# Mutating a nanobody against an avian B30.2/SPRY domain

The binder covers a surface of loops and strands, rich in aromatic side chains, on a B30.2/SPRY domain-containing protein from birds. All structures and binding effects described here are computed predictions, not laboratory measurements.

Target: MLVSKMEGEEVESLDSEVEERSRRADVTLDPNTANPFLLLADDRRDVRRGDVWASLPDGPERFGTEPCVLAERGFSSGQHYWEVDVADGGDWWAVGVAQHSVRRKGILNFAPQEGIWAVGQWFGQYYAFTCPDWTTLCLAQLPRAIRISLDFEGGQVAFADAESKAQIFAFCLASCPGEMLYPWLWVGKDSWLKLWRERGGQGQN

Starting nanobody: QLQLVESGGGLVQAGGSMRLSCAASRNIRRYLMGWHRQAPGKQRELVAKIFAGNAEYADSVKGRFTISRDNTKNTVYLQMNSLKVEDTAVYYCAALTPYLNEMYWGQGTQVTVSS

Folding the sequences together gives this model.
Amino acid sequence: MLVSKMEGEEVESLDSEVEERSRRADVTLDPNTANPFLLLADDRRDVRRGDVWASLPDGPERFGTEPCVLAERGFSSGQHYWEVDVADGGDWWAVGVAQHSVRRKGILNFAPQEGIWAVGQWFGQYYAFTCPDWTTLCLAQLPRAIRISLDFEGGQVAFADAESKAQIFAFCLASCPGEMLYPWLWVGKDSWLKLWRERGGQGQN
Amino acid sequence: QLQLVESGGGLVQAGGSMRLSCAASRNIRRYLMGWHRQAPGKQRELVAKIFAGNAEYADSVKGRFTISRDNTKNTVYLQMNSLKVEDTAVYYCAALTPYLNEMYWGQGTQVTVSS
């Protein structure tokens, strides 16, 4: 009993640390998909909604109506996570994943059956964007950053507070037809979203 | 591009009930849906609004009116009970897209409450 428990705890702790390091994705945003209202930083890890519709080519991959952007890389297998700092997100934003085939022109329906799995704030209230109705999320503590975990083998997209690790919500992925899923951000009025990175944490302190 | 069509208005006696319907041309899950009304010579006023199951009402209609939605039918309802003459107005269905701050409006349906 005691030996089994101690070994289980040590193995679980080591497994968690190795899995966490191996699953972290380096996410950068794809400017070719960005809606013309969005302002992307030069390193493509910082996005906010601007006030001016930029004069950009209207390519087939660009979101032409919704203030959305996809990451450069998608995933079709394995386990991956990334984190989005939402502290300055305001009342209008969403984070999650979208299918490659997600609608680029016209109004999006935020729902898994439309190829979007996400959580966010809408009218200042936290939601998971479920069907047939959105699920109100009653969070004891508002997250500064959200961890998005994509697990193809377990069939799940999970959302957690990046600091406390408390689960916010999880979607069950249906049997996947092999389509790639991309990190996806929707950036609304006065919203500023940032992909987490280890800036200045190592040598500055 | 979102089109809203109201129905169910008409003439009703005070104390009576009436249900208005608003059919939307596409999915309404992400919209703040609402009913507004405009009495003759008055400004248009919010009556009720609903988002994701959370409903809010003007003080003048609390306890008498109920807003609801059926996302599978893309339809919003206003159940009006205990109607008063002062509820006489044109009732408009509205949808708000928060990121564009745009309102979409229906044509309106007349509700007349007679004493």

Numbering is sequential along each chain. Residues belong to the binder unless marked as the target's.

## Tyr31 to Phe, Leu32 to Trp, Leu100 to Gln

Do these mutations strengthen the binder's hold? No, predicted binding gets weaker, and the starting design remains the running best. Originally Leu32 rests against target Phe123, while Tyr31 and Leu100 only graze the surface. The variant cannot be placed reliably, so contacts do not explain the loss.

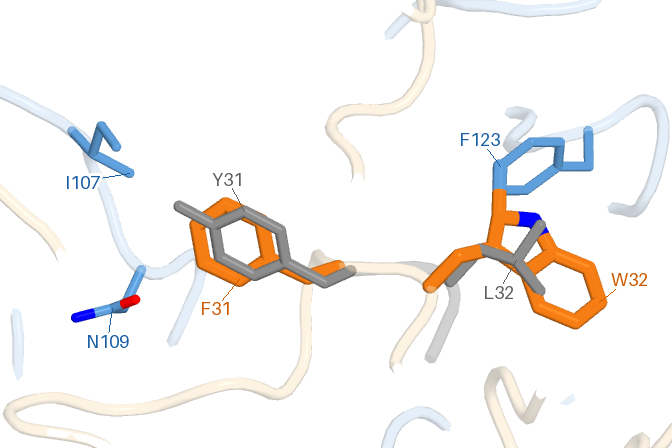
Tyr31 to Phe and Leu32 to Trp, old side chains gray and new orange, with target Ile107, Asn109 and Phe123 in blue. Dashes in these pictures mark polar contacts in a single prediction; only those that persist from model to model count as bonds in the text.

## Ala52 to Val, Tyr99 to Phe

Does this pair favor binding or disfavor it? It favors predicted binding and becomes the running best. In CDR2, Val52 keeps alanine's contact with target Tyr127 and also reaches target Trp134. In CDR3, Phe99 retains target Trp186 but loses target Pro67. Valine's extra carbons may cover the aromatic surface better, though neither mutation is tested alone.

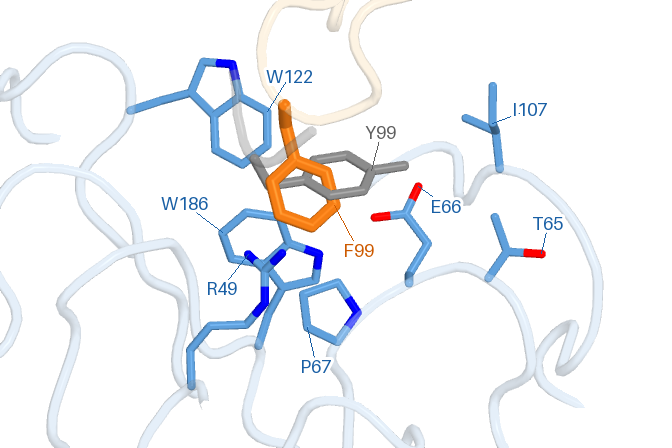
Tyr99 to Phe, with target Glu66, Pro67, Trp122 and Trp186.

## Arg29 to His, Arg30 to Leu, Phe51 to Val

Do these mutations weaken or strengthen the grip? They greatly weaken the modelled grip and are dropped. In the running best, both CDR1 arginines hydrogen-bond to target backbone, Arg30 forms a salt bridge with target Glu66, and Phe51 lies against target Trp122, Phe123, Tyr127 and Trp134. The variant has no dependable pose, perhaps because polar anchors and aromatic packing go together.

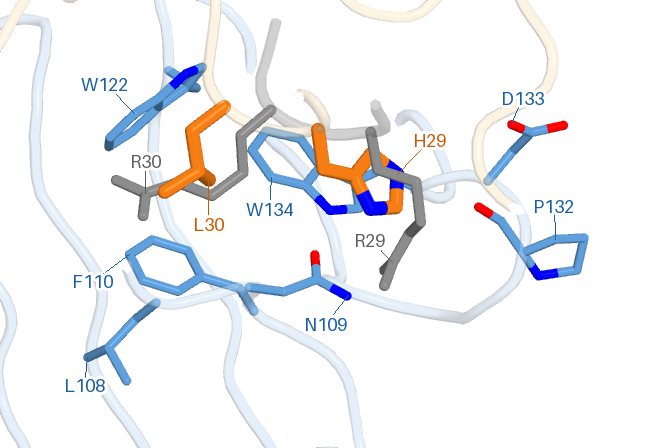
Arg29 to His and Arg30 to Leu, with target Leu108, Phe110, Trp122 and Trp134.

## Phe51 to Trp, Phe99 to Tyr

Does this pair raise, lower or preserve binding? It lowers predicted binding and is not kept. Tyr99 adds contacts, including a hydrogen bond to target Glu66, but Trp51 retains only target Phe123 among its aromatic partners. The larger ring may fit that cluster poorly.

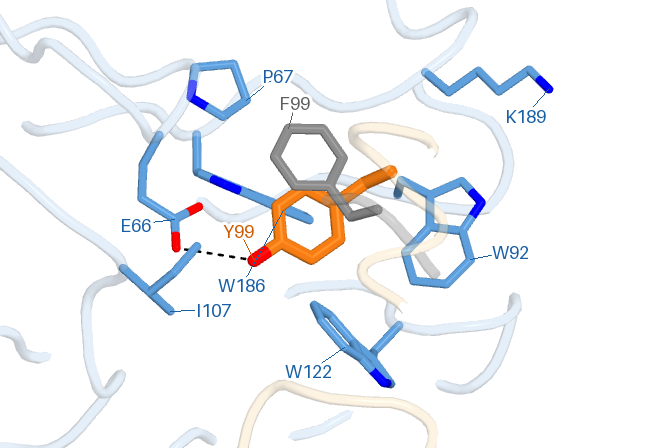
Phe99 to Tyr, with target Glu66, Pro67, Trp92 and Trp186.

## Arg29 to Asn, Arg30 to Lys

Will these mutations let the binder engage more strongly? Yes, the prediction improves, giving a new running best. Lys30 preserves the salt bridge to target Glu66 and the hydrogen bond to target Leu108's backbone, while its own backbone bonds to target Trp122. Asn29 keeps only arginine's bond to target Pro132, but also leans on target Trp134. Lysine apparently supplies the charge and reach this site suits.

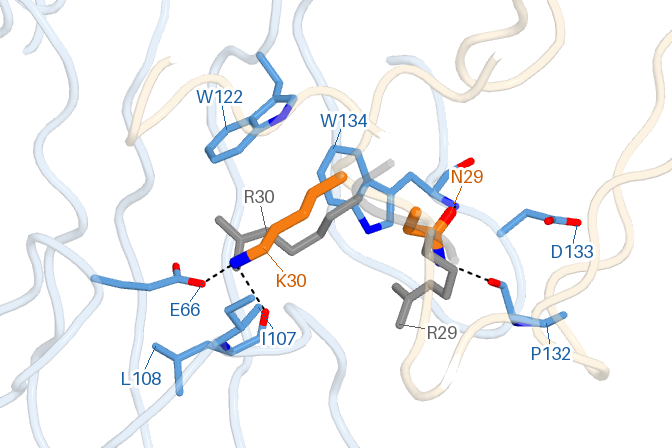
Arg29 to Asn and Arg30 to Lys, with target Glu66, Leu108, Pro132 and Trp134.

## Lys30 to Leu, Leu32 to Glu

Is binding preserved in this variant? No, predicted binding falls sharply, and the running best stands. Leu30 still packs against the target's tryptophans but cannot form lysine's salt bridge or side-chain hydrogen bond. Glu32 hardly reaches target Phe123, where leucine rested. Either loss could contribute.

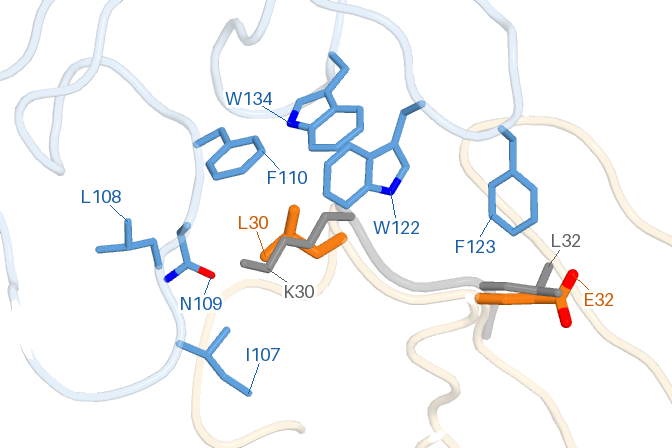
Lys30 to Leu and Leu32 to Glu, with target Phe110, Trp122, Phe123 and Trp134.

## Lys30 to Asn, Tyr104 to Trp

Does this pair strengthen the hold? No, computed binding weakens, so neither is kept. Asn30 still bonds to target Leu108's backbone but loses target Glu66 and Trp122. Trp104 and Leu100 gain packing against target Ile107, apparently too little to offset a short, neutral residue at position 30.

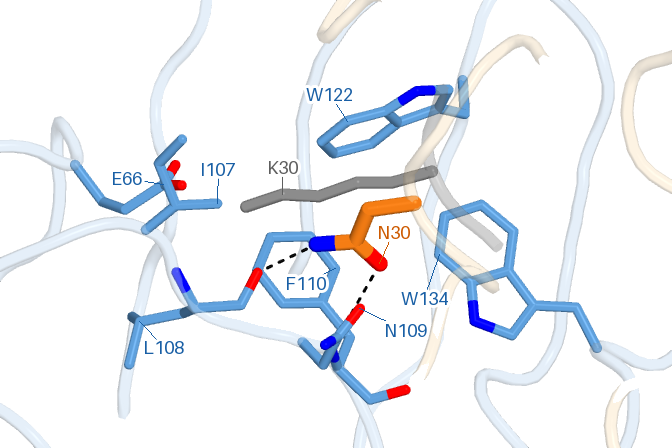
Lys30 to Asn, with target Glu66, Leu108, Trp122 and Trp134.

## Arg26 to Ile, Asn29 to Phe

Do these mutations favor binding or disfavor it? They strongly disfavor it in the prediction and are discarded. Ile26 removes a positive charge near target Arg103, while Phe29 cannot make asparagine's hydrogen bond to target Pro132. The ring may crowd that loop, but without a trustworthy pose the cause is unclear.

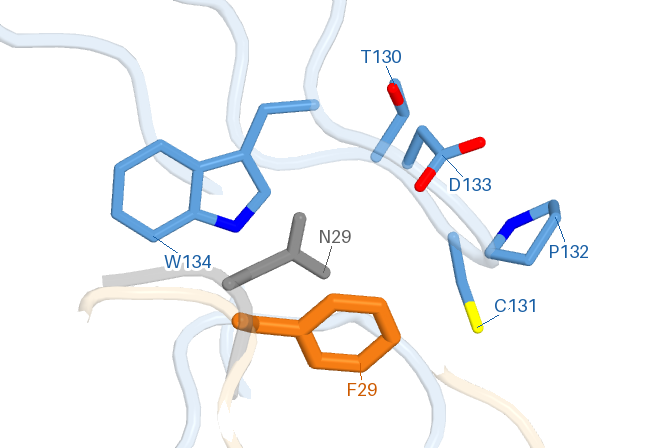
Asn29 to Phe, with target Pro132, Asp133 and Trp134.

## Tyr31 to Arg, Leu32 to Ile

Does this pair loosen or tighten the grip? It loosens the predicted grip, leaving the running best unchanged. Position 31 still brushes target Ile107, and position 32 still meets target Phe123. Elsewhere Lys30 loses its backbone bond to target Trp122, and Leu100 gains target Ile107. These small shifts do not clearly explain the result.

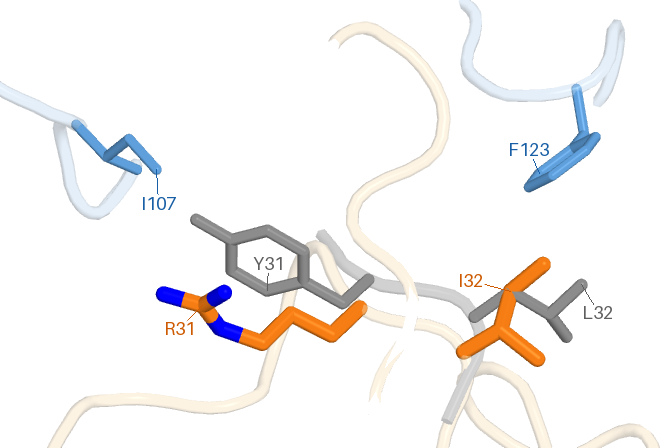
Tyr31 to Arg and Leu32 to Ile, with target Ile107 and Phe123.

## Asn29 to Ile, Thr97 to Asp, Leu100 to Phe

Do these mutations raise, lower or preserve binding? They raise predicted binding, making this the running best. Ile29 trades a hydrogen bond for packing across target Asn109, Asp133 and Trp134. Phe100 covers target Thr65, Glu66 and Ile107, whereas leucine had no consistent partner, and Asp97 only skims the surface. Phe99 gains target Gly188 and Lys189, although Leu32 and Phe51 leave target Phe123 and Lys30 loses its backbone bond. Broader packing plausibly explains the shared gain.

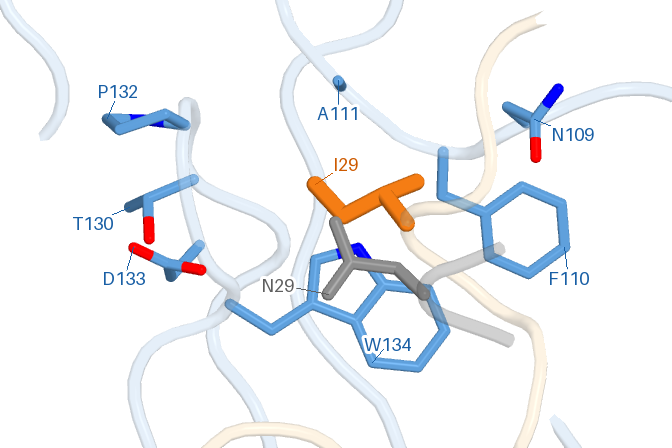
Asn29 to Ile, with target Asn109, Pro132, Asp133 and Trp134.

## Phe51 to Leu, Phe99 to Val

Will this pair let the binder engage more strongly? No, modelled binding is far weaker, and both phenylalanines stay. Leu51 meets target Phe123 instead of Trp122, Tyr127 and Trp134. Val99 retains target Pro67 and Trp186 but loses target Trp92, Trp122, Gly188 and Lys189. Smaller aliphatic groups probably cannot span what the flat rings cover.

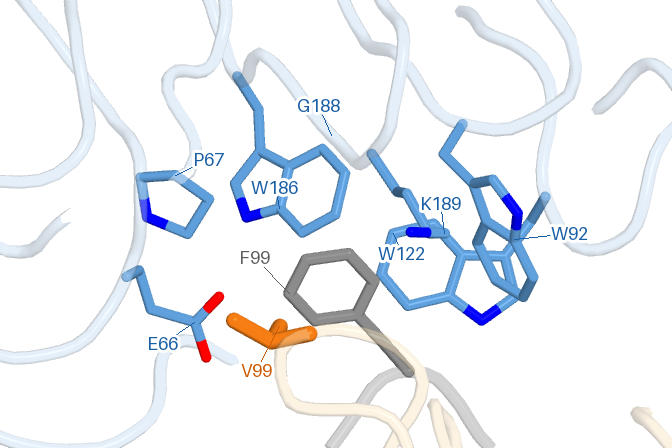
Phe99 to Val, with target Pro67, Trp92, Trp186 and Lys189.

## Asn27 to Arg, Val52 to Arg, Phe99 to Thr

Is binding preserved in this variant? No, it is predicted to be much reduced, and the running best holds. Beforehand, Asn27 touches target Asn109, while Val52 and Phe99 lie against target aromatics. No convincing pose emerges afterward. A long, charged residue at 52 and a small, polar one at 99 may suit those surfaces poorly.

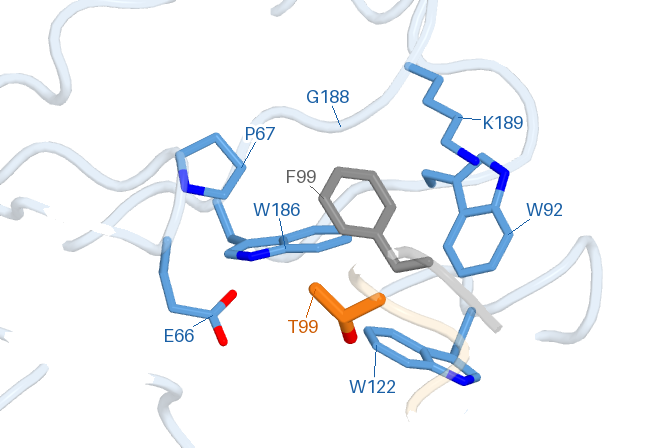
Phe99 to Thr, laid onto the earlier design's pose, with target Trp92, Trp122 and Trp186.

## Arg26 to Met, Phe51 to Leu, Phe100 to Asp

Do these mutations strengthen the hold? No, predicted binding gets much weaker, and none is retained. Met26 removes the like charge near target Arg103 and reaches target Ile107. However, Leu51 again touches only target Phe123, and Asp100 loses phenylalanine's contacts, possibly repelled by target Glu66.

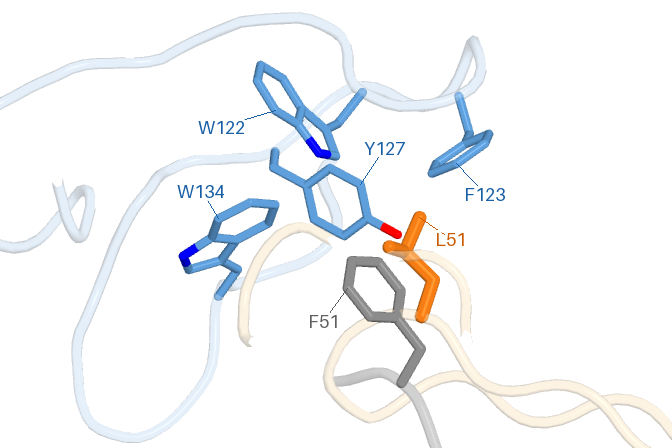
Phe51 to Leu, with target Trp122, Phe123, Tyr127 and Trp134.

## Ile29 to Met, Phe51 to Asn

Does this pair favor binding or disfavor it? It heavily disfavors computed binding and is dropped. Met29 loses target Asn109, and Asn51 makes no stable contact. The binder shifts, breaking hydrogen bonds from Asn71 to target Pro132 and from Phe99 to target Lys189. This suggests that Phe51 helps seat the whole interface.

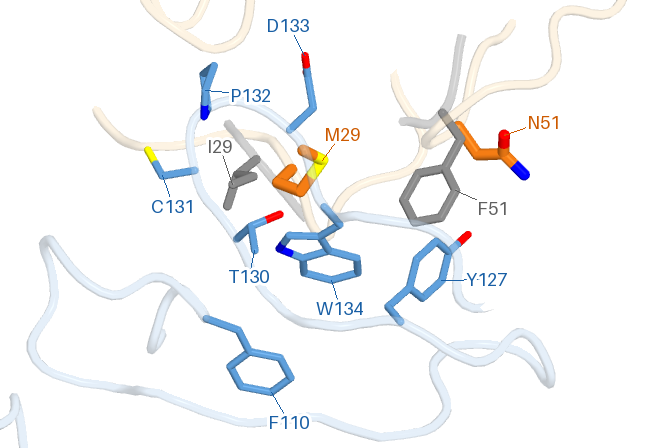
Ile29 to Met and Phe51 to Asn, with target Tyr127, Asp133 and Trp134.

## Lys30 to Gly, Pro98 to Ala, Phe99 to Leu

Do these mutations weaken or strengthen the grip? They greatly weaken the predicted grip and are not kept. Glycine removes the side chain that pairs with target Glu66, and the other mutations replace rings resting on target Trp92 and Trp122. The variant cannot be positioned with confidence, perhaps because CDR1 and CDR3 both lose support.

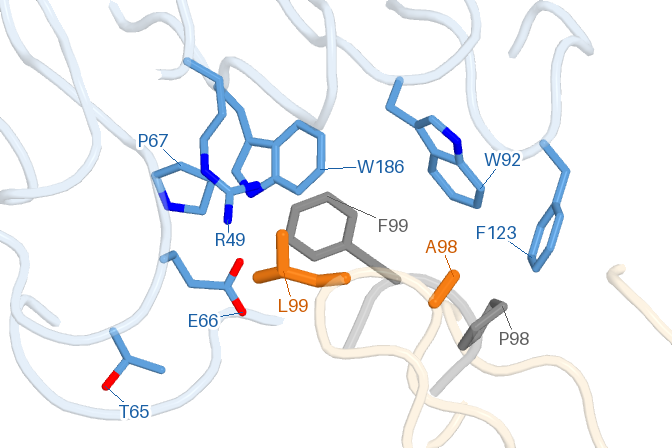
Pro98 to Ala and Phe99 to Leu, with target Pro67, Trp92 and Trp186.

## What does this target want from a binder?

The overall best design carries Arg29 to Ile, Arg30 to Lys, Ala52 to Val, Thr97 to Asp, Tyr99 to Phe and Leu100 to Phe. It is predicted to bind far better than the start, with moderate confidence in its interface.

Final nanobody: QLQLVESGGGLVQAGGSMRLSCAASRNIIKYLMGWHRQAPGKQRELVAKIFVGNAEYADSVKGRFTISRDNTKNTVYLQMNSLKVEDTAVYYCAALDPFFNEMYWGQGTQVTVSS

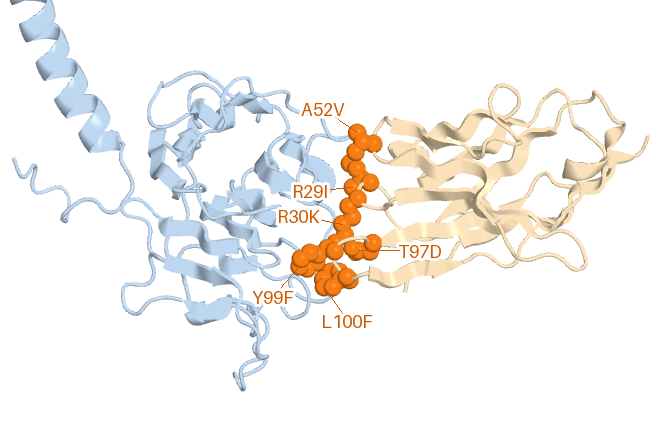
The final complex, target pale blue and binder pale orange, with side chains that differ from the start as orange spheres.

Every variant combines mutations, so individual preferences are inferred. The predictions favor a long, positive side chain at 30, reaching target Glu66, and phenylalanine at 51, against target Trp122, Tyr127 and Trp134. They also favor Pro98 and Phe99 around target Trp92 and Trp122, with nonpolar packing extended by Ile29, Val52 and Phe100. Framework Asn71, never varied, adds hydrogen bonds.

The predictions argue against neutral residues at 30, smaller or larger replacements for Phe51, nonaromatic residues at 99, and polar or acidic ones at 100.